Engineer: What surface of the target does this nanobody cover?

Analyst: A mostly helical face of the FAD assembly factor SdhE from Alcanivoracaceae, along with neighbouring loops. Every structure and binding change here comes from computational prediction, with nothing measured.

Engineer: I number each chain sequentially, without an antibody scheme.

The target is: MSLADLKRRYRWQCRRGASEVEVVLYGYLDHHFEQDSEANRALFPKLLECADVDMLEWFTARSEPQDLELRAYVRHILGLVSTPS

The starting binder, our first reference, is: QVQLQESGGGLVQPGGSLRLSCAASGDFSSINLVGWYRQAPGHQRELVAVKLGKYITDYTESVKGRFTISRDNARKMVYLQMNSLKPEDTAVYYCNAKRYIITVERYGSDDYWGQGTQVTVSS

Predicted structure:
Amino acid sequence: MSLADLKRRYRWQCRRGASEVEVVLYGYLDHHFEQDSEANRALFPKLLECADVDMLEWFTARSEPQDLELRAYVRHILGLVSTPS
Amino acid sequence: QVQLQESGGGLVQPGGSLRLSCAASGDFSSINLVGWYRQAPGHQRELVAVKLGKYITDYTESVKGRFTISRDNARKMVYLQMNSLKPEDTAVYYCNAKRYIITVERYGSDDYWGQGTQVTVSS
């Protein structure tokens, strides 16, 4: 499966009903996912399995994941998508 | 610190248009996320539109295709263009700005809110 095909599949799963979550997920997927490491890309489906209410808190910086690997990944994603220009 | 002040609200007929403006003062360049929220009487405040960085936008489903958020860093402005307005769009609209603070020791944000501007859509 190509990265483009995988990215298209994941984009369907980024439809969460909470725009604050969606802009972070779309921003990462559309602009950073392909250039990221294979190890990080493998974490994306795990992130997508998380509850919307949890991701809303994470991406609004109100809490962090308890799982340390996911915590590092969320911080990485926010760092990438929140860079000013 | 950042201070936000909304303007451009008013009374409009169904099908009409309004452009809301949000003027920022202070360190606007460090703001990562800008957005518009609204609150009707008896309802919780809800997200309307959000813009992260320079290219990523999203909208609540009920306004998609009708509303457009934009940001002008040079003028320190956030806008909400509202077209095809409906009575259910009647609410106080609030400008929001968020600065992420992500360090080894802190995971948080600074959040800034305007005072709100009333939009009334009535026949």

What does Y59→L/Y107→D do to complex formation?

Analyst: It is predicted to be strongly disfavoured, with no reliable pose. In the reference, the backbone of binder Y59 in CDR2 hydrogen-bonds to target S19. Y107 in CDR3 bonds to the target's W58 backbone and rests against A61, S63, E64, R75 and L78. Aspartate would replace that broad ring with a small charge near E64, though either substitution could be responsible.

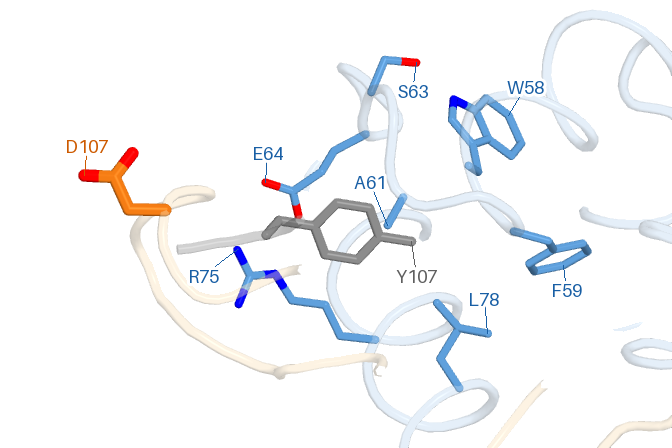
Y107→D laid onto the earlier pose near target W58, E64, R75 and L78, with the old side chain gray, the new one orange and target residues blue. Throughout, dashed lines are the polar contacts of just the one model drawn; the description keeps to bonds found in a majority of the models.

Engineer: What happens to affinity with Y107→H alone?

Analyst: Predicted affinity falls sharply, again without a dependable pose. Histidine keeps a ring, but probably lacks the size and reach to fill the site and bond to target W58.

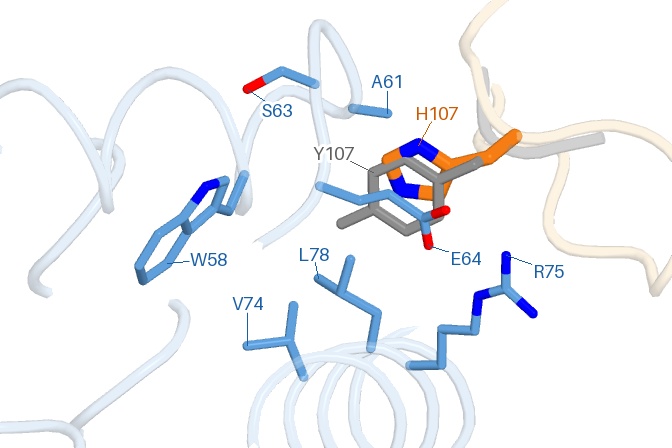
Y107→H near target W58, A61, E64, R75 and L78.

Engineer: Tighter or looser binding after L33→V/K98→Q?

Analyst: Much looser, by prediction, and the binder cannot be placed with confidence. Its L33 in CDR1 only grazes target V23, while K98 in CDR3 touches T60 and bonds to its backbone. Losing that bond or disturbing CDR1 might matter, but the pair cannot be separated.

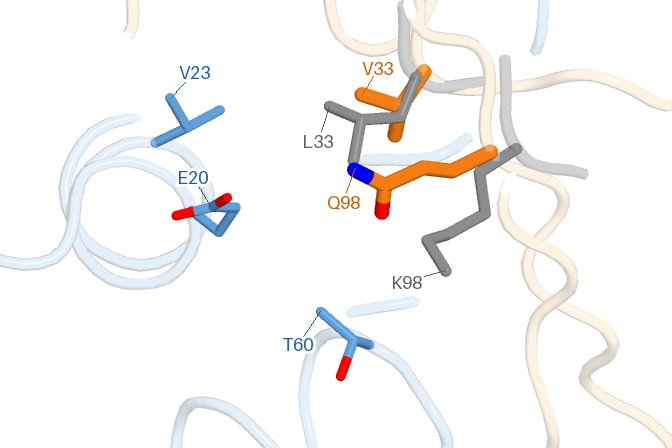
L33→V/K98→Q near target E20, V23 and T60.

Engineer: Is V50→L/L52→N favourable or unfavourable?

Analyst: Highly unfavourable in the model, which finds no convincing complex. Both sit in CDR2, V50 against target S19 and V23, and L52 against V23, V24 and V81. A polar amide plausibly suits those valines poorly, and the larger leucine at 50 may add crowding.

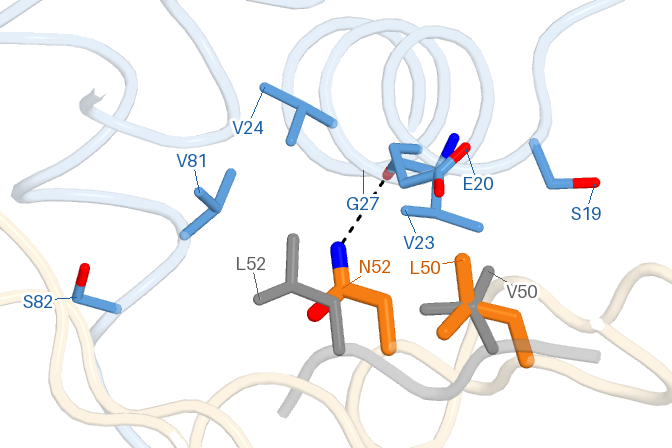
V50→L/L52→N near target S19, V23, V24 and V81.

Engineer: Is the Y100→W variant going to bind worse?

Analyst: Yes, it is expected to. Binder Y100 in CDR3 bonds to the target's F59 backbone and contacts T60, A61, L78 and S82. Tryptophan keeps L78 and S82 and reaches V24 and V81, but loses T60, A61 and the bond. Extra hydrophobic surface apparently cannot replace a well-placed tyrosine.

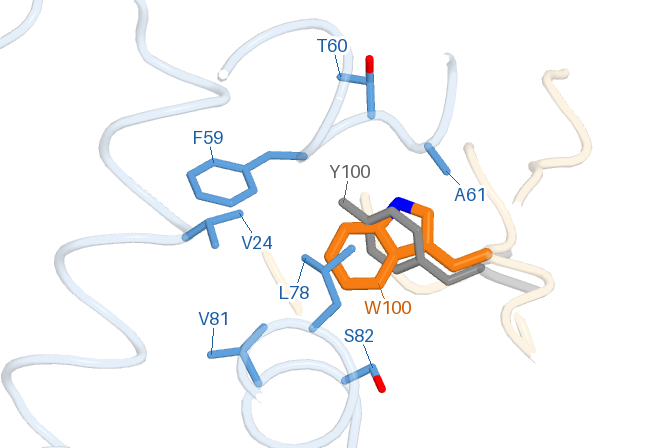
Y100→W near target V24, F59, L78, V81 and S82.

Engineer: How does D58→R affect complex formation?

Analyst: It is predicted to be favoured. Binder D58 in CDR2 touches target S19, with its negative charge close to E22. Arginine keeps S19, forms a salt bridge with E22 and extends along V23 and Y26, although binder Y100 loses touch with A61. Relieved repulsion and broader contact likely both help. This becomes the reference.

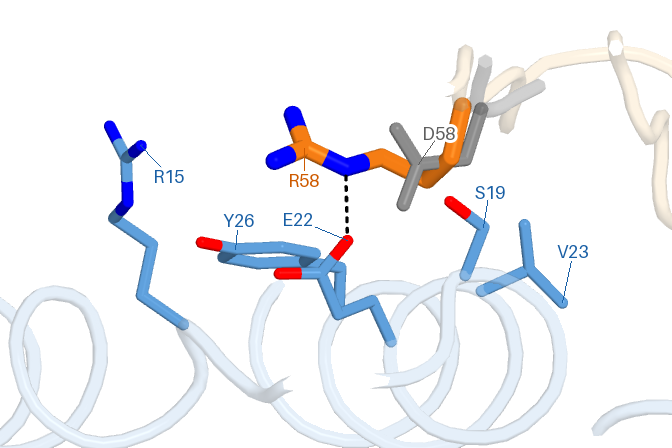
D58→R near target S19, E22, V23 and Y26.

Engineer: Where does affinity go with S109→A?

Analyst: Computed affinity rises, and this variant is the new reference. Either residue at this CDR3 position merely brushes target T60 and A61, so local contacts don't explain it. CDR2 shifts, however: binder L52 gains S82, I56 trades V23 and Y26 for V81, V50 leaves S19, and K54 forms a backbone bond with T83.

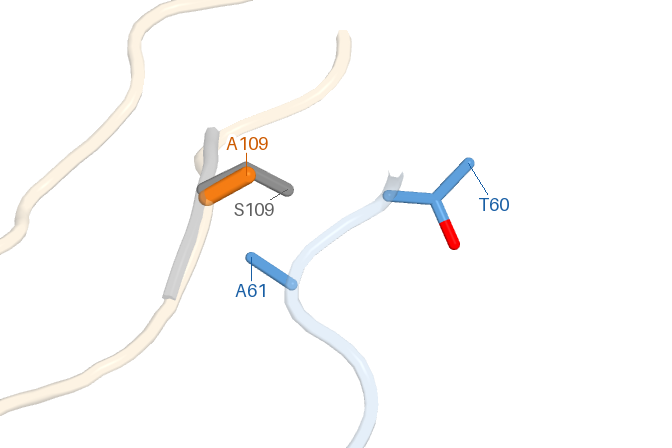
S109→A near target T60 and A61.

Engineer: Does Y100→L/T103→E tighten or loosen binding?

Analyst: The prediction is far looser. Leucine keeps only target T60, giving up the F59 bond and contact with A61, L78 and S82. Binder position 103, also in CDR3, retains its backbone bond to R75, while CDR2 loses its recent gains. I suspect the missing tyrosine, although this variant doesn't isolate it.

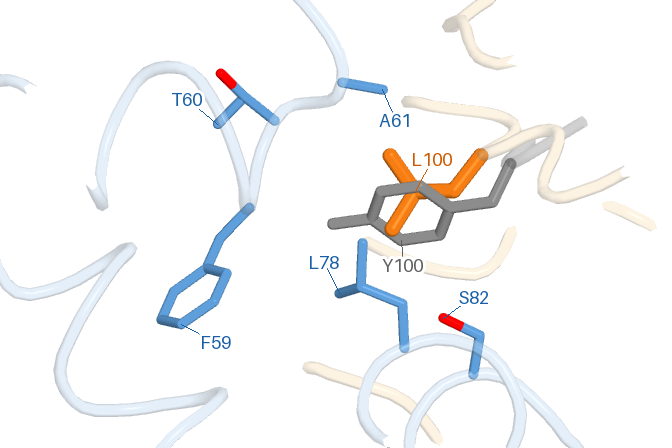
Y100→L near target F59, T60, A61, L78 and S82.

Engineer: Would you call G53→I/Y107→V favourable?

Analyst: Unfavourable, as modelled. Binder G53 in CDR2 skims the target's tail, and isoleucine there meets S82, but neighbouring K54 loses T83 and S85. Valine at 107 keeps A61, E64 and R75 while dropping S63, L78 and the W58 bond. Either could account for the decline.

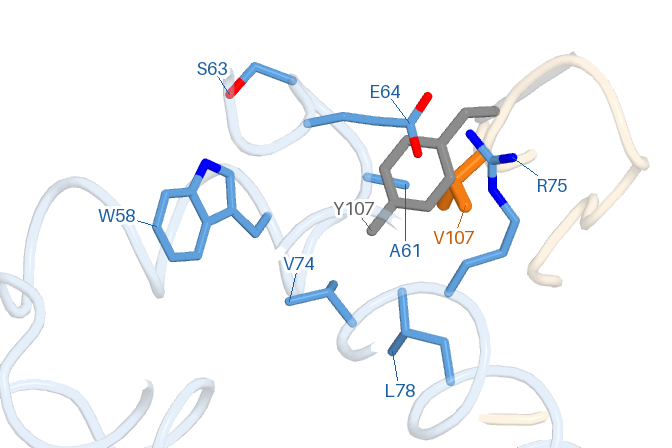
Y107→V near target W58, A61, E64, R75 and L78.

Engineer: Will T103→I/G108→R bind worse?

Analyst: Yes, far worse in the prediction. Binder 103 still bonds through its backbone to target R75, and 108 stays at the fringe of A61. The bond from binder K54 to T83 goes, but the contacts hardly explain so large a drop. Replacing glycine might strain CDR3.

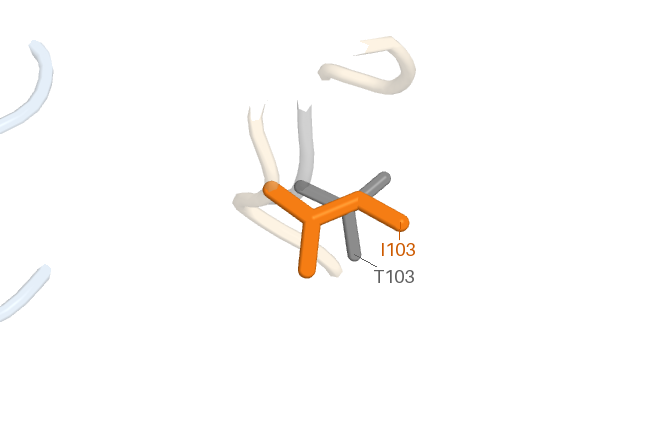
T103→I, with no target residue close enough to be drawn.

Engineer: What is the outlook for the complex with N32→T/L52→N?

Analyst: Its formation is predicted to be heavily disfavoured, and no trustworthy pose emerges. In the reference, binder N32 in CDR1 bonds to the target's S82 backbone, and L52 covers V23, V81 and S82. Both variants with asparagine at 52 fare badly, suggesting a need for nonpolar contact, but each carries another substitution.

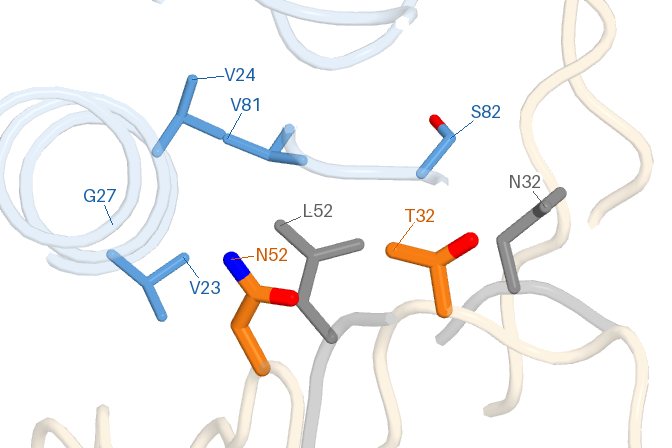
N32→T/L52→N near target V23, V24, V81 and S82.

Engineer: How does affinity respond to G53→S?

Analyst: Modelled affinity falls. Glycine lies lightly along target V81, S82, T83 and S85, whereas serine stays near only V81. Binder L52 loses S82, I56 loses V81, and K54 loses its T83 bond. Even a small side chain seems to unsettle this turn.

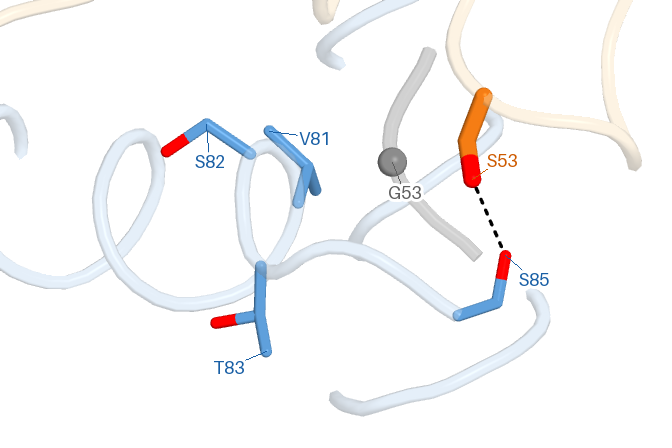
G53→S near target V81, S82, T83 and S85.

Engineer: Tighter or looser with R58→K?

Analyst: Looser, the model says. In the current reference, binder R58 lies against target V23 and Y26, near positively charged R11 and without its salt bridge. Lysine keeps V23, touches S19 and bridges to E22, yet loses Y26. So charge pairing alone seems insufficient, and arginine's reach to Y26 may matter.

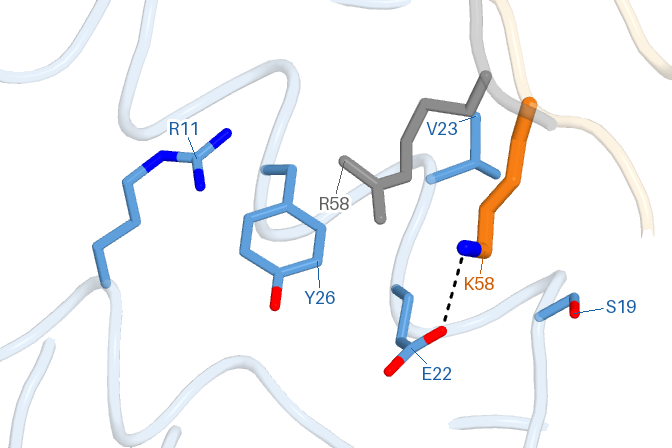
R58→K near target R11, S19, E22, V23 and Y26.

Engineer: Is I56→S/T103→E favourable or not?

Analyst: It is predicted to be favourable, and both substitutions enter the reference. Binder I56 in CDR2 touches target G27 and V81, whereas serine sits against V23 and hydrogen-bonds to its backbone. E103 preserves the backbone bond to R75. Binder L52 also gains V24, and R58 moves from R11 to bridge with E22 again. The serine's bond is an appealing explanation, but neither substitution appears alone.

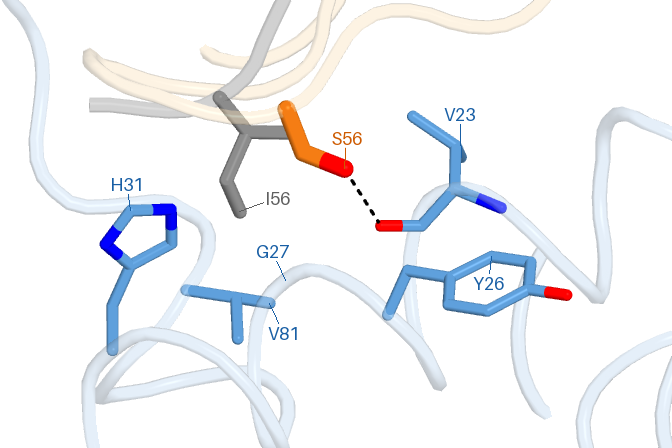
I56→S near target V23, Y26, G27 and V81.

Engineer: Does L52→R/Y100→H bind worse?

Analyst: Yes, it is expected to be much worse, with no settled binding position. Binder L52 covers target V23, V24, V81 and S82, a largely nonpolar place to put a charge. Histidine at 100 probably cannot reproduce tyrosine's bond to F59 and its fit against L78. Either change could be enough.

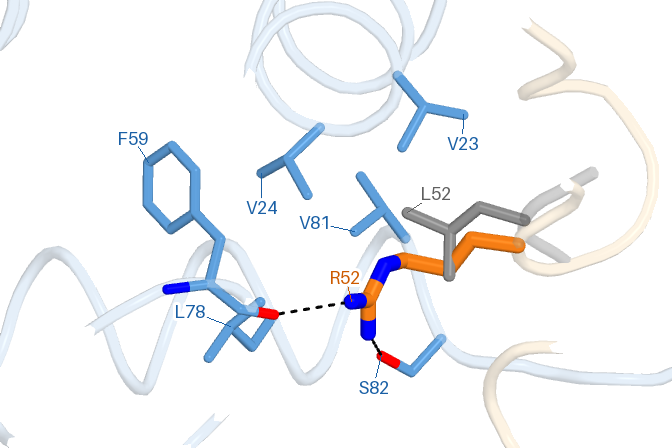
L52→R near target V23, V24, L78, V81 and S82.

Engineer: What does T57→I/K98→L mean for complex formation?

Analyst: It is predicted to be favoured, so both are kept. Binder 57 in CDR2 only grazes target V23, before and after. K98 has already lost its starting bond to T60, and leucine is equally peripheral, so lysine there appears dispensable in this reference. Binder R58 comes near R11 again. The contacts leave the gain unexplained.

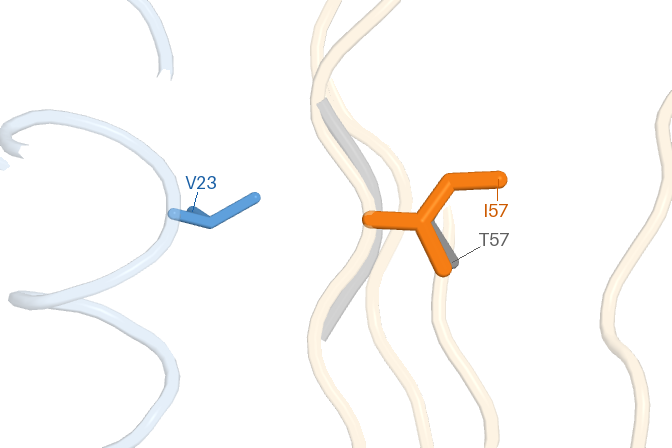
T57→I near target V23.

Engineer: Which design comes out best overall?

Analyst: That last one, carrying I56→S/T57→I/D58→R/K98→L/T103→E/S109→A. It is predicted to bind far better than the start, with a confidently modelled interface.

Its sequence is: QVQLQESGGGLVQPGGSLRLSCAASGDFSSINLVGWYRQAPGHQRELVAVKLGKYSIRYTESVKGRFTISRDNARKMVYLQMNSLKPEDTAVYYCNALRYIIEVERYGADDYWGQGTQVTVSS

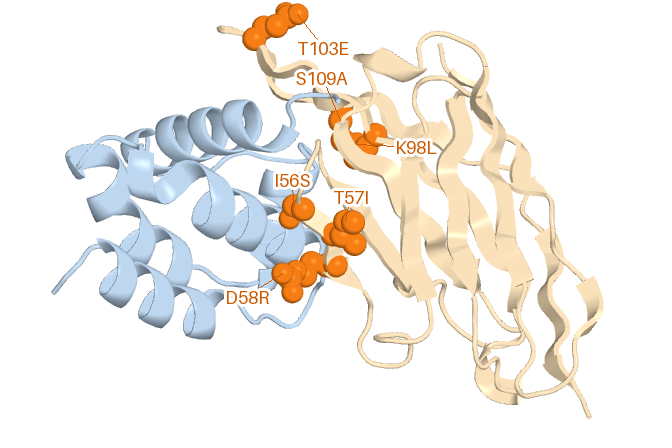
The whole final complex, with the target pale blue, the binder pale orange and side chains that differ from the start as orange spheres.

Engineer: So what does this target want from a binder?

Analyst: The predictions favour tyrosines at binder 100 and 107, bonding to the target's F59 and W58 backbones while covering A61 and L78. Every variant replacing either does worse, even with another ring.

In CDR2 they favour nonpolar V50 and L52 over the target's valine patch, glycine at 53, and arginine at 58, reaching E22 and Y26 even though its salt bridge comes and goes. Serine at 56 fits, bonding to the V23 and G27 backbones in the final model. Alanine at 109 helps, as does the pairing of I57 with L98, for unclear reasons.

Binder N32 bonds to target S82, and 103 holds R75 through its backbone with every side chain tried. Framework Y37 and L47 meet target E20, but are never varied. The predictions argue against an acid facing E22, a side chain at 53 and, on evidence from paired substitutions only, polar or charged residues at 52.